Computational redesign of an antibody Fv against a bacterial RidA family protein

The target was a bacterial RidA family protein, with this sequence: MAQARQVFDNLRQTLAAAGCSFGDVVKVTLFLTDVSDRSRINSVRQEHFGASRPASTLVEVSALAVPGAKVEVEAIAVMPS

The starting antibody had these heavy and light variable chains, each numbered sequentially from its first residue: VH: QVHLVQSGAEVKKPGASVKVSCKASGYTFTDYDIHWVRQAPGQRLEWMGWILTEYGITRYSQKFQDRVTITRDTSASTAYMELSSLRSEDTAVYYCALQIYGYTLTLTDIWGQGTMVTVSS VL: DIVMTQSPDSLAVSLGERATINCKSSQNLLNTLLNILDLAWYQQKPGQPPKLLFYWASNRASGVPDRFSGSGSGTDFTLTISSLQAEDVAVYYCHQDRSLPYTFGGGTKVEIK

A model of the two together, with the target as the first chain:
């Protein structure tokens, strides 16, 4: 499975376990080992967030903990009432 | 209806600088990166660099690293490429181009019209 | 630098016949972020900017006729025009954006025989 799709699928599952969807996300942070990959990840991001526009931060890092990892994503969501 | 519209042709002397503009319309400017590519007469296309329009982060071809500066003005939806210390070998058509990946395939024209820069004494 | 080698340098094909253009990269173009091939094909007519035909090796750009197809894997890529039309006379370039500096092939000029 493509790394980008895997990290967003993992995030979806984590959100769902908390009773949230991507629509409940107010902040997202993308960690890339190569910042030029942002343009490649945009379609996956749009697929999951759709019309939602959370606050977004992009960070280039020298490495991620998992060998060969090119991307990680984390999010902050507000629980629906 | 995405358009990249470039500034007009330039004639320069060796040692001068040129700044080419690339005005974007028809999409959210900060969603996509802009690349600069040139083509000398009869030669292949040559990538010069790009800019992440949202953040202003640039990467340059090592060949041009010391002479090229790529910038943008997000409020004007415009990218700029400045090439300094011009030589006759820099005579070329300079293009800005938009690379789009994934589901945003509504775009049919992702290159500007080109800007001819002629360097002659 | 990733070297992009196109063959042939020029190609003369009768109207309605198949034209085949090959491109080889000196390194594997697979990008594991999306499991895509970072290979694009461009068409360029005289006095015009390049026009994108395919991205990710085989994904058709908007407005590209069905007679064009792109294929390949790893380091070997092919652009095919199944039935050449007069408007297909152009120079065709492959392009990689897997690794900096991004590079283009030398081009293949397609002409009517």
């Amino acid at each position: 499975m493509a790394q980008a799709r895997q990290v967003f699928d993992n995030l979806r599952q984590t959100l769902a376990a908390a009773g949230c969807s991507f629509g409940d996300v107010v902040k997202v942070t993308l960690f890339l080992t190569d910042v030029s990959d942002r343009s490649r990840i945009n379609s996956v991001r749009q697929e999951h967030f759709g019309a939602s526009r959370p606050a977004s931060t992009l960070v280039e890092v020298s490495a991620l903990a998992v060998p060969g990892a090119k991307v990680e994503v984390e999010a902050i969501a507000v629980m629906p009432s | 209806q995405v358009h990249l519209v470039q500034s007009g042709a330039e004639v320069k002397k060796p040692g001068a600088s040129v700044k080419v503009s690339c005005k974007a319309s028809g999409y959210t400017f900060t969603d996509y990166d802009i690349h600069w590519v040139r083509q000398a007469p009869g030669q292949r296309l040559e990538w010069m660099g790009w800019i992440l329009t949202e953040y202003g982060i640039t990467r340059y071809s090592q060949k041009f690293q010391d002479r090229v500066t790529i910038t943008r003005d997000t409020s004007a939806s415009t990218a700029y490429m400045e090439l300094s210390s011009l030589r006759s070998e820099d005579t070329a058509v300079y293009y800005c181009a938009l690379q789009i990946y994934g589901y945003t395939l509504t775009l049919t024209d992702i290159w500007g019209q080109g800007t001819m820069v002629t360097v002659s004494s | 630098d990733i070297v992009m080698t196109q063959s042939p340098d020029s190609l003369a094909v009768s109207l309605g016949e198949r034209a085949t253009i090959n491109c080889k990269s000196s390194q594997n173009l697979l990008n594991t972020l999306l499991n895509i091939l970072d290979l694009a094909w461009y068409q360029q007519k005289p006095g015009q900017p390049p026009k994108l035909l395919f991205y990710w090796a085989s994904n058709r750009a908007s407005g590209v006729p069905d007679r064009f197809s792109g294929s390949g894997s790893g380091t070997d890529f092919t652009l095919t025009i199944s039935s050449l039309q007069a408007e297909d006379v152009a120079v065709y370039y492959c392009h990689q954006d897997r690794s900096l500096p991004y590079t283009f092939g030398g081009g293949t000029k397609v002409e009517i025989k």

Every structure and binding outcome described here was computed, inferred from modelled complexes and the apparent quality of their interfaces, and none was measured.

The first candidate carried three mutations: Y to R at position 103 of the heavy chain, and N to G at position 31 and D to G at position 97 of the light chain. Predicted binding was about the same, so the start remained the running best. Heavy Y103 had rested on the target's S43; R103 made only loose contact around S43, Q46, E47 and G50. Light N31 lost its hydrogen bond to the target's D37. Light D97 lost its salt bridge with the target's R40, but G97 kept the backbone hydrogen bond there, which may have limited the damage.

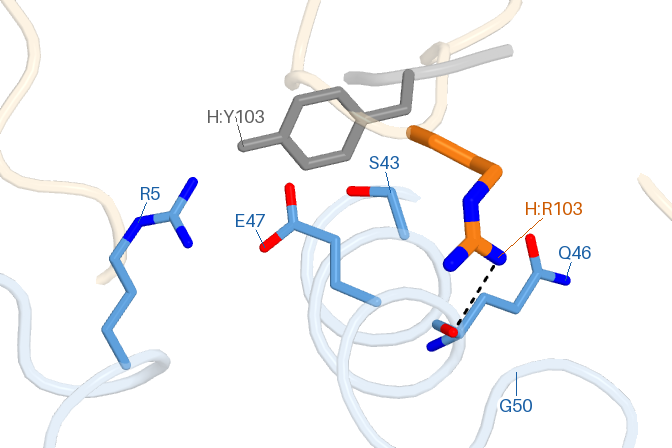
Heavy Y to R at position 103, with the old side chain gray, the new one orange and target residues R5, S43, Q46, E47 and G50 blue. Here and below, any dashes link polar atoms that lie close in one sampled model; only those that persist from model to model count as bonds in the text.

Next came two light-chain mutations, L to W at position 33 and Y to L at position 102. This candidate was expected to be a weaker binder and was dropped. L33 had paired backbone to backbone with the target's Q3 and A4, its side chain against A4, D37, I41, K70 and V71. Y102 had only grazed S36 and R40. The new complex was not modelled reliably enough to read contacts; tryptophan's bulk may have been too much for the space leucine had filled.

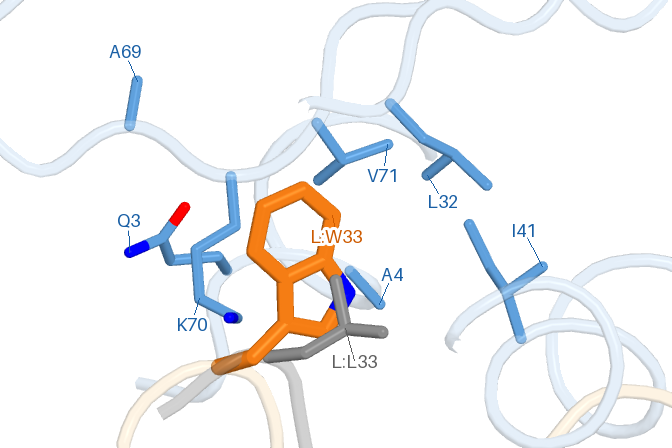
Light L to W at position 33, laid onto the earlier design's pose, with target residues Q3, A4, L32, I41, A69, K70 and V71.

Another candidate paired two heavy-chain mutations, Y to N at position 32 and E to D at position 54. Predicted affinity was essentially unchanged, and the running best stayed. Y32 had touched the target's R38 only lightly, and N32 had no lasting contact. D54 kept E54's salt bridge with R38, and that preserved negative charge probably helps explain the tie. Elsewhere, heavy L105 gained contact with S43 while heavy I57 lost V35.

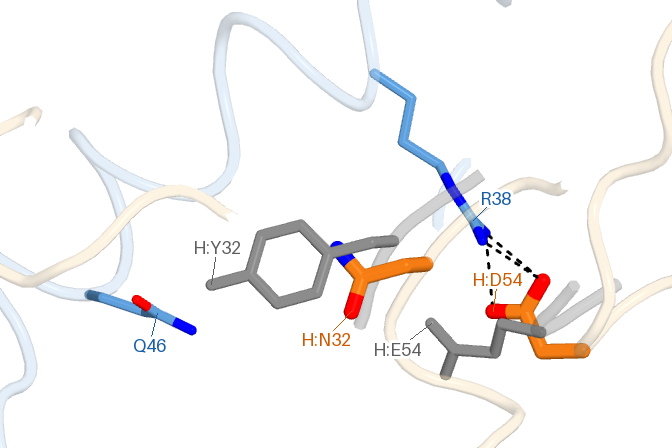
Heavy E to D at position 54 and Y to N at position 32, with target residues R38 and Q46.

Three mutations followed: heavy Y to F at position 32, heavy R to E at position 59, and light T to F at position 32. The predicted effect was negative, so none was kept. Heavy R59 had formed a salt bridge with the target's E60, and light T32 had paired through its backbone with Q3. The new placement was uncertain, but E59 would set negative charge against negative charge, a likely contributor to the loss.

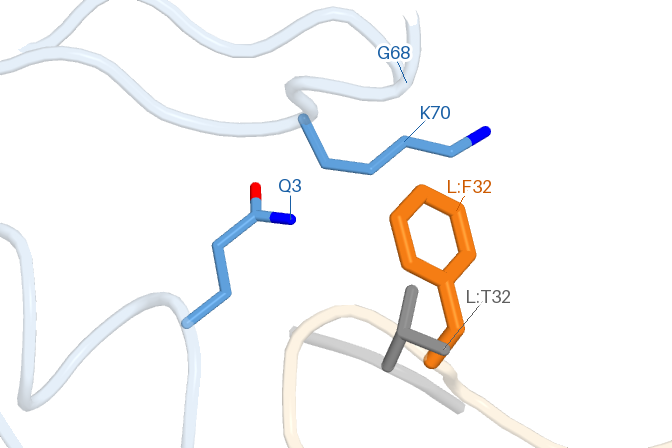
Light T to F at position 32, with target residues Q3, G68 and K70.

The following candidate combined heavy I to W at position 57 with heavy L to A at position 107. It was predicted to boost binding and became the running best. I57 had lain against the target's V35; W57 covered both V35 and E60, so its larger aromatic surface plausibly helped. Position 107 had no steady target contact before or after, which makes W57 the likelier source of the gain, though the two were not separated.

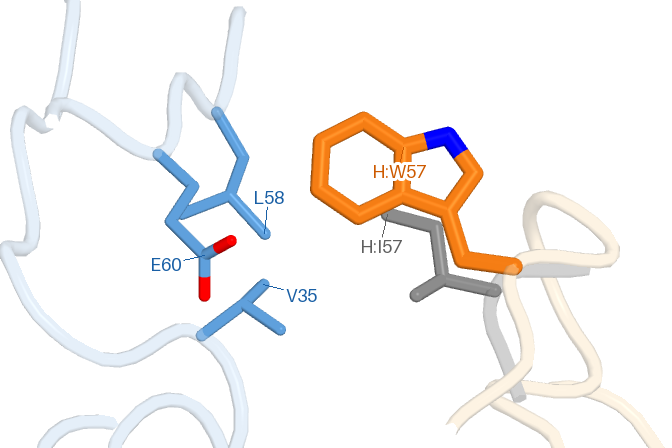
Heavy I to W at position 57, with target residues V35, L58 and E60.

On that background, the light chain received L to I at position 33 and D to E at position 38. Predicted binding was much weaker, and both were discarded. L33 had kept its backbone pairing with Q3 and A4, while D38 had held a salt bridge with the target's R40. No trustworthy placement emerged for the new pair. Glutamate keeps the charge but is longer, and may not have fitted where aspartate did.

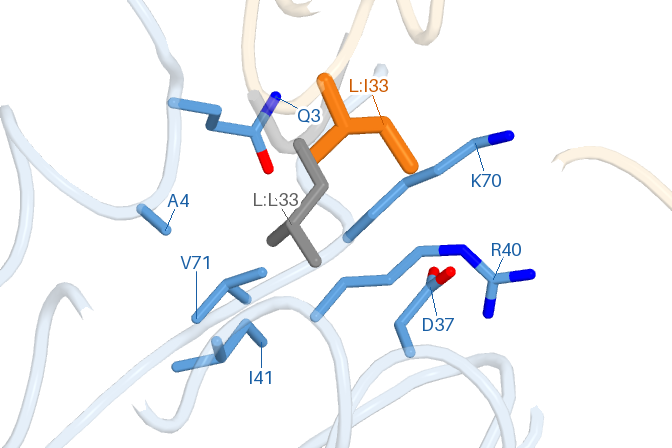
Light L to I at position 33, with target residues Q3, A4, D37, R40, I41, K70 and V71.

Light L to I at position 33 was then tried again, this time with heavy T to I at position 28 and heavy Q to D at position 99. This candidate was expected to be a stronger binder, and all three mutations were carried forward. I33 preserved the pairing with Q3 and A4, so isoleucine was acceptable here, which casts more suspicion on the earlier D38 change. D99 gained a hydrogen bond to the target's S39, and I28 lightly touched R53. Heavy D31 also gained a salt bridge with R53 and backbone hydrogen bonds to N42 and Q46, while light N31, T32 and Y102 each lost a hydrogen bond. The added interactions with the target's arginine and polar residues may have outweighed those losses.

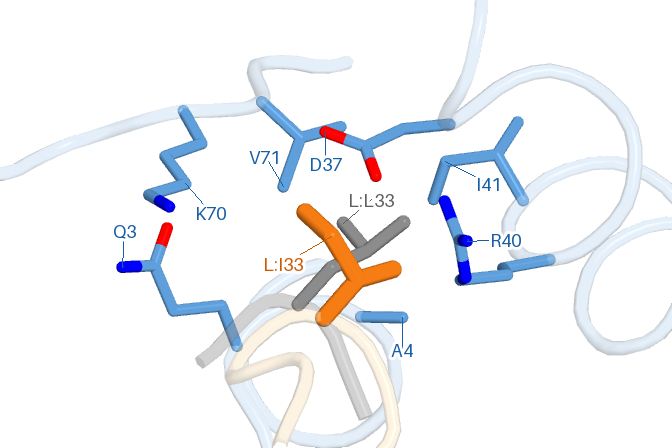
Light L to I at position 33, with target residues Q3, A4, D37, R40, I41, K70 and V71.

Heavy Y to N at position 55 was joined by light L to S at position 100. Together they were predicted to diminish binding, and the running best was unchanged. Y55 had covered the target's R38, T57 and L58 and hydrogen bonded to S56; N55 did none of this. Light L100 had sat against S36, a contact S100 lost. Both replacements offer less nonpolar surface, a plausible reason for the decline.

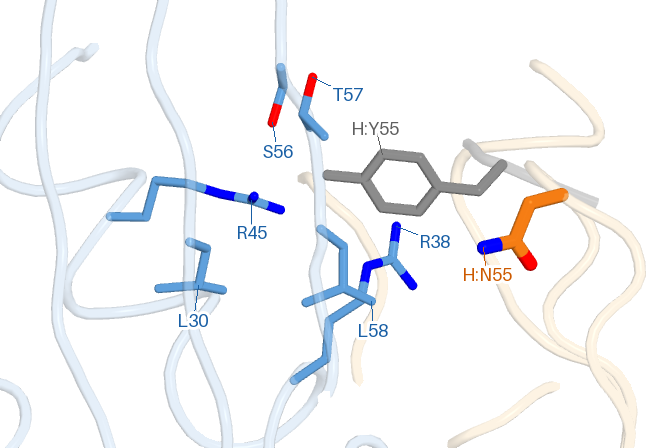
Heavy Y to N at position 55, with target residues L30, R38, R45, S56, T57 and L58.

Three heavy-chain mutations came together next: I to W at position 28, L to D at position 52, and D to Y at position 99. Predicted affinity was far lower, and none was retained. I28 had only skimmed the target's R53, L52 had rested on R38, and D99 had hydrogen bonded to S39. The new arrangement could not be placed with confidence. Losing leucine's nonpolar surface at position 52 may have contributed, but the mutations cannot be told apart.

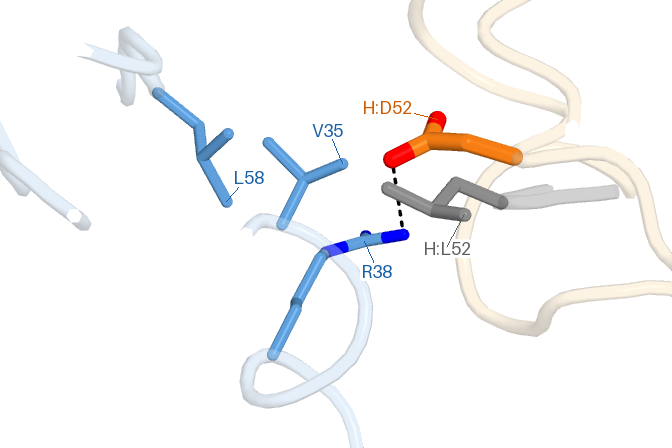
Heavy L to D at position 52, with target residues V35, R38 and L58.

A further candidate had heavy Y to G at position 101 and light N to L at position 31. It was expected to be a much weaker binder and was rejected. Y101 had spread over the target's S39, R40 and S43 and hydrogen bonded to R40, while light N31 also lay against R40. The new contacts could not be read reliably, but glycine has no side chain with which to replace tyrosine's coverage.

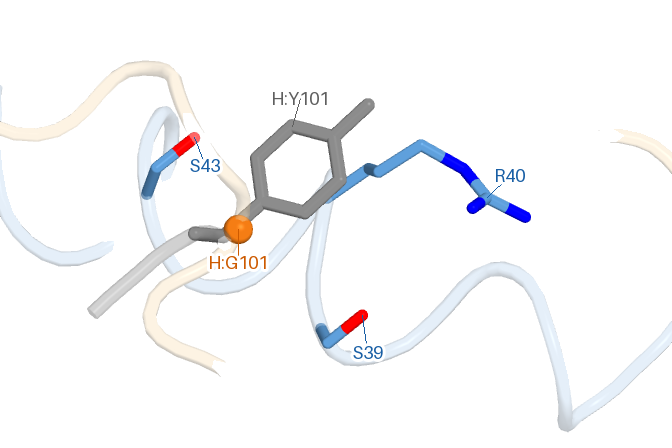
Heavy Y to G at position 101, with target residues S39, R40 and S43.

Position 101 was changed again, heavy Y to R, alongside light T to I at position 32. The predicted effect was strongly negative, and the running best stood. R101 made only slight contact with S39, and arginine's positive charge is a poor match for the target's nearby R40. I32 kept its backbone pairing with Q3 and added contact with K70. Heavy D31, however, lost its backbone hydrogen bonds to N42 and Q46.

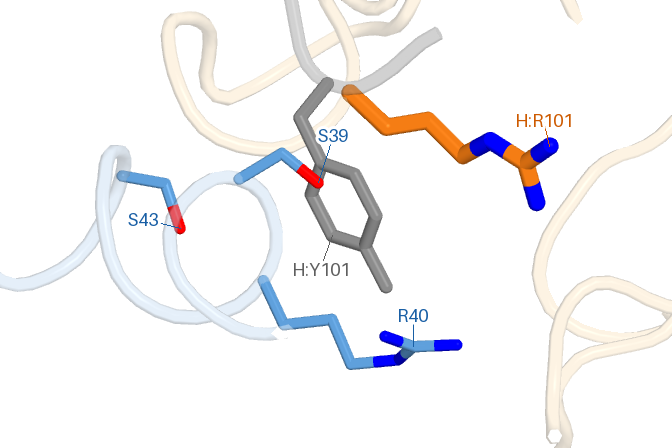
Heavy Y to R at position 101, with target residues S39, R40 and S43.

Heavy E to H at position 54 was combined with light T to N at position 32 and light I to Y at position 33. Predicted binding was far weaker, so all three were dropped. E54 had bridged the target's R38 and R45, and light T32 and I33 had paired with its Q3 and A4 strand edge. The altered complex was not resolved with confidence. Histidine lacks glutamate's negative charge, which may have cost the arginine contacts.

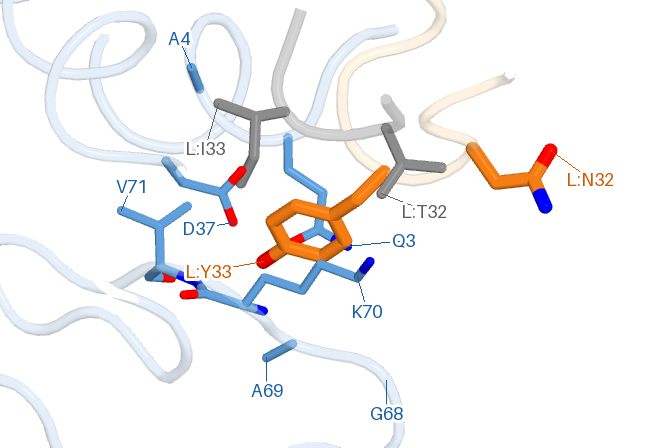
Light I to Y at position 33 and T to N at position 32, laid onto the earlier design's pose, with target residues Q3, A4, D37, G68, A69, K70 and V71.

Three light-chain mutations were then tested: L to Q at position 34, L to T at position 100, and Y to R at position 102. The candidate was predicted to be a weaker binder and was not kept. Q34 actually gained hydrogen bonds, from its side chain to the backbone of the target's R40 and to S43. T100, though, held S36 less well than L100 had, and R102 brought positive charge near R40, a probable penalty.

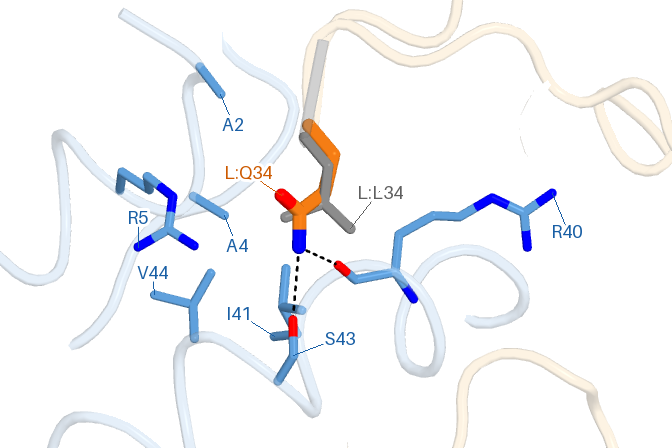
Light L to Q at position 34, with target residues A2, A4, R5, R40, I41, S43 and V44.

Light N to S at position 31 and Y to F at position 102 made up another candidate. Predicted binding was stronger, and it became the running best. S31 hydrogen bonded to the target's R40, where N31 had only lain against it; a small polar side chain seems to suit this spot. F102 touched S36 as lightly as Y102 had. Light L100 gained a backbone hydrogen bond to S36, but light T32 lost its pairing with Q3, so the contacts explain the gain only in part.

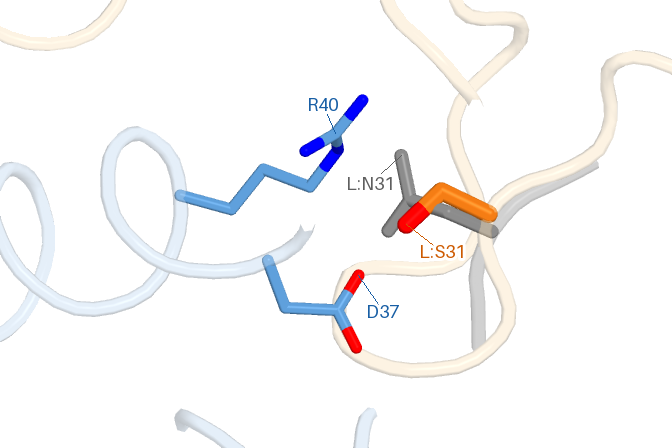
Light N to S at position 31, with target residues D37 and R40.

Heavy Y to R at position 55 was paired with light D to A at position 38. Predicted affinity was much lower, and the running best was kept. Y55 had hydrogen bonded to the target's S56 and covered S56, T57 and L58, while D38 had held its salt bridge with R40. The model gave no dependable view of the new contacts, but alanine cannot supply the charge that D38 offered R40.

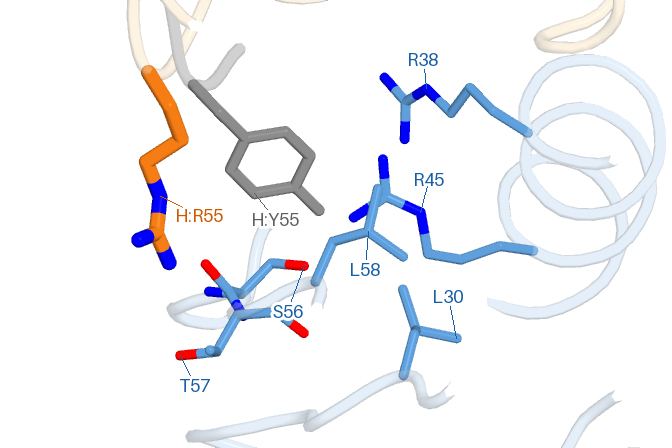
Heavy Y to R at position 55, laid onto the earlier design's pose, with target residues L30, R38, R45, S56, T57 and L58.

The overall best was therefore the candidate with light S31 and F102, which also carried heavy I28, W57, D99 and A107 and light I33. It was predicted to bind far more strongly than the start. Its sequence was: VH: QVHLVQSGAEVKKPGASVKVSCKASGYIFTDYDIHWVRQAPGQRLEWMGWILTEYGWTRYSQKFQDRVTITRDTSASTAYMELSSLRSEDTAVYYCALDIYGYTLTATDIWGQGTMVTVSS VL: DIVMTQSPDSLAVSLGERATINCKSSQNLLSTILNILDLAWYQQKPGQPPKLLFYWASNRASGVPDRFSGSGSGTDFTLTISSLQAEDVAVYYCHQDRSLPFTFGGGTKVEIK

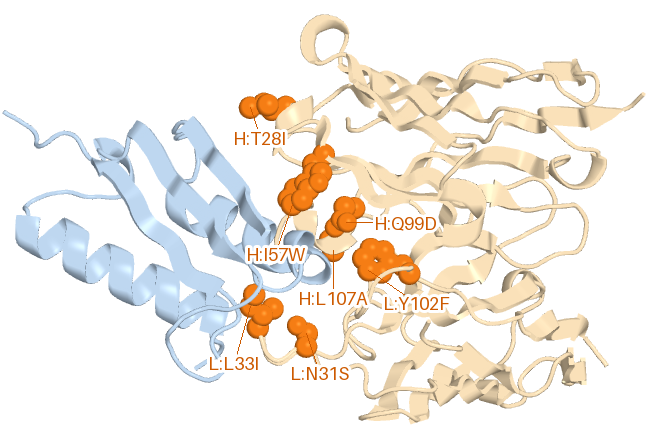
The whole final complex, with the target pale blue, the binder pale orange and the side chains that differ from the start shown as orange spheres.

The predictions favored a binder that answered the target's arginines with acids and covered its flatter patches with aromatic or aliphatic side chains. Light D38 faced R40, and both replacements, E and A, came in much weaker candidates. Heavy E54 faced R38 and R45; aspartate was tolerated there, while histidine appeared in a much weaker combination. Light D97 seemed less critical, since glycine appeared in a tie. Heavy D99 suited S39.

Tyrosine was favored at heavy 101 and 55, where every replacement tried came with a loss, and tryptophan at heavy 57. Light 33 accepted leucine or isoleucine, but tryptophan and tyrosine there came with losses. Light 100 favored leucine, and light 31 a small polar residue such as serine. The patterns to avoid were extra positive charge near R40, an acid at heavy 59 facing E60, and oversized side chains at light 33. Most of these mutations were tested in combination, so these remain leanings rather than isolated effects.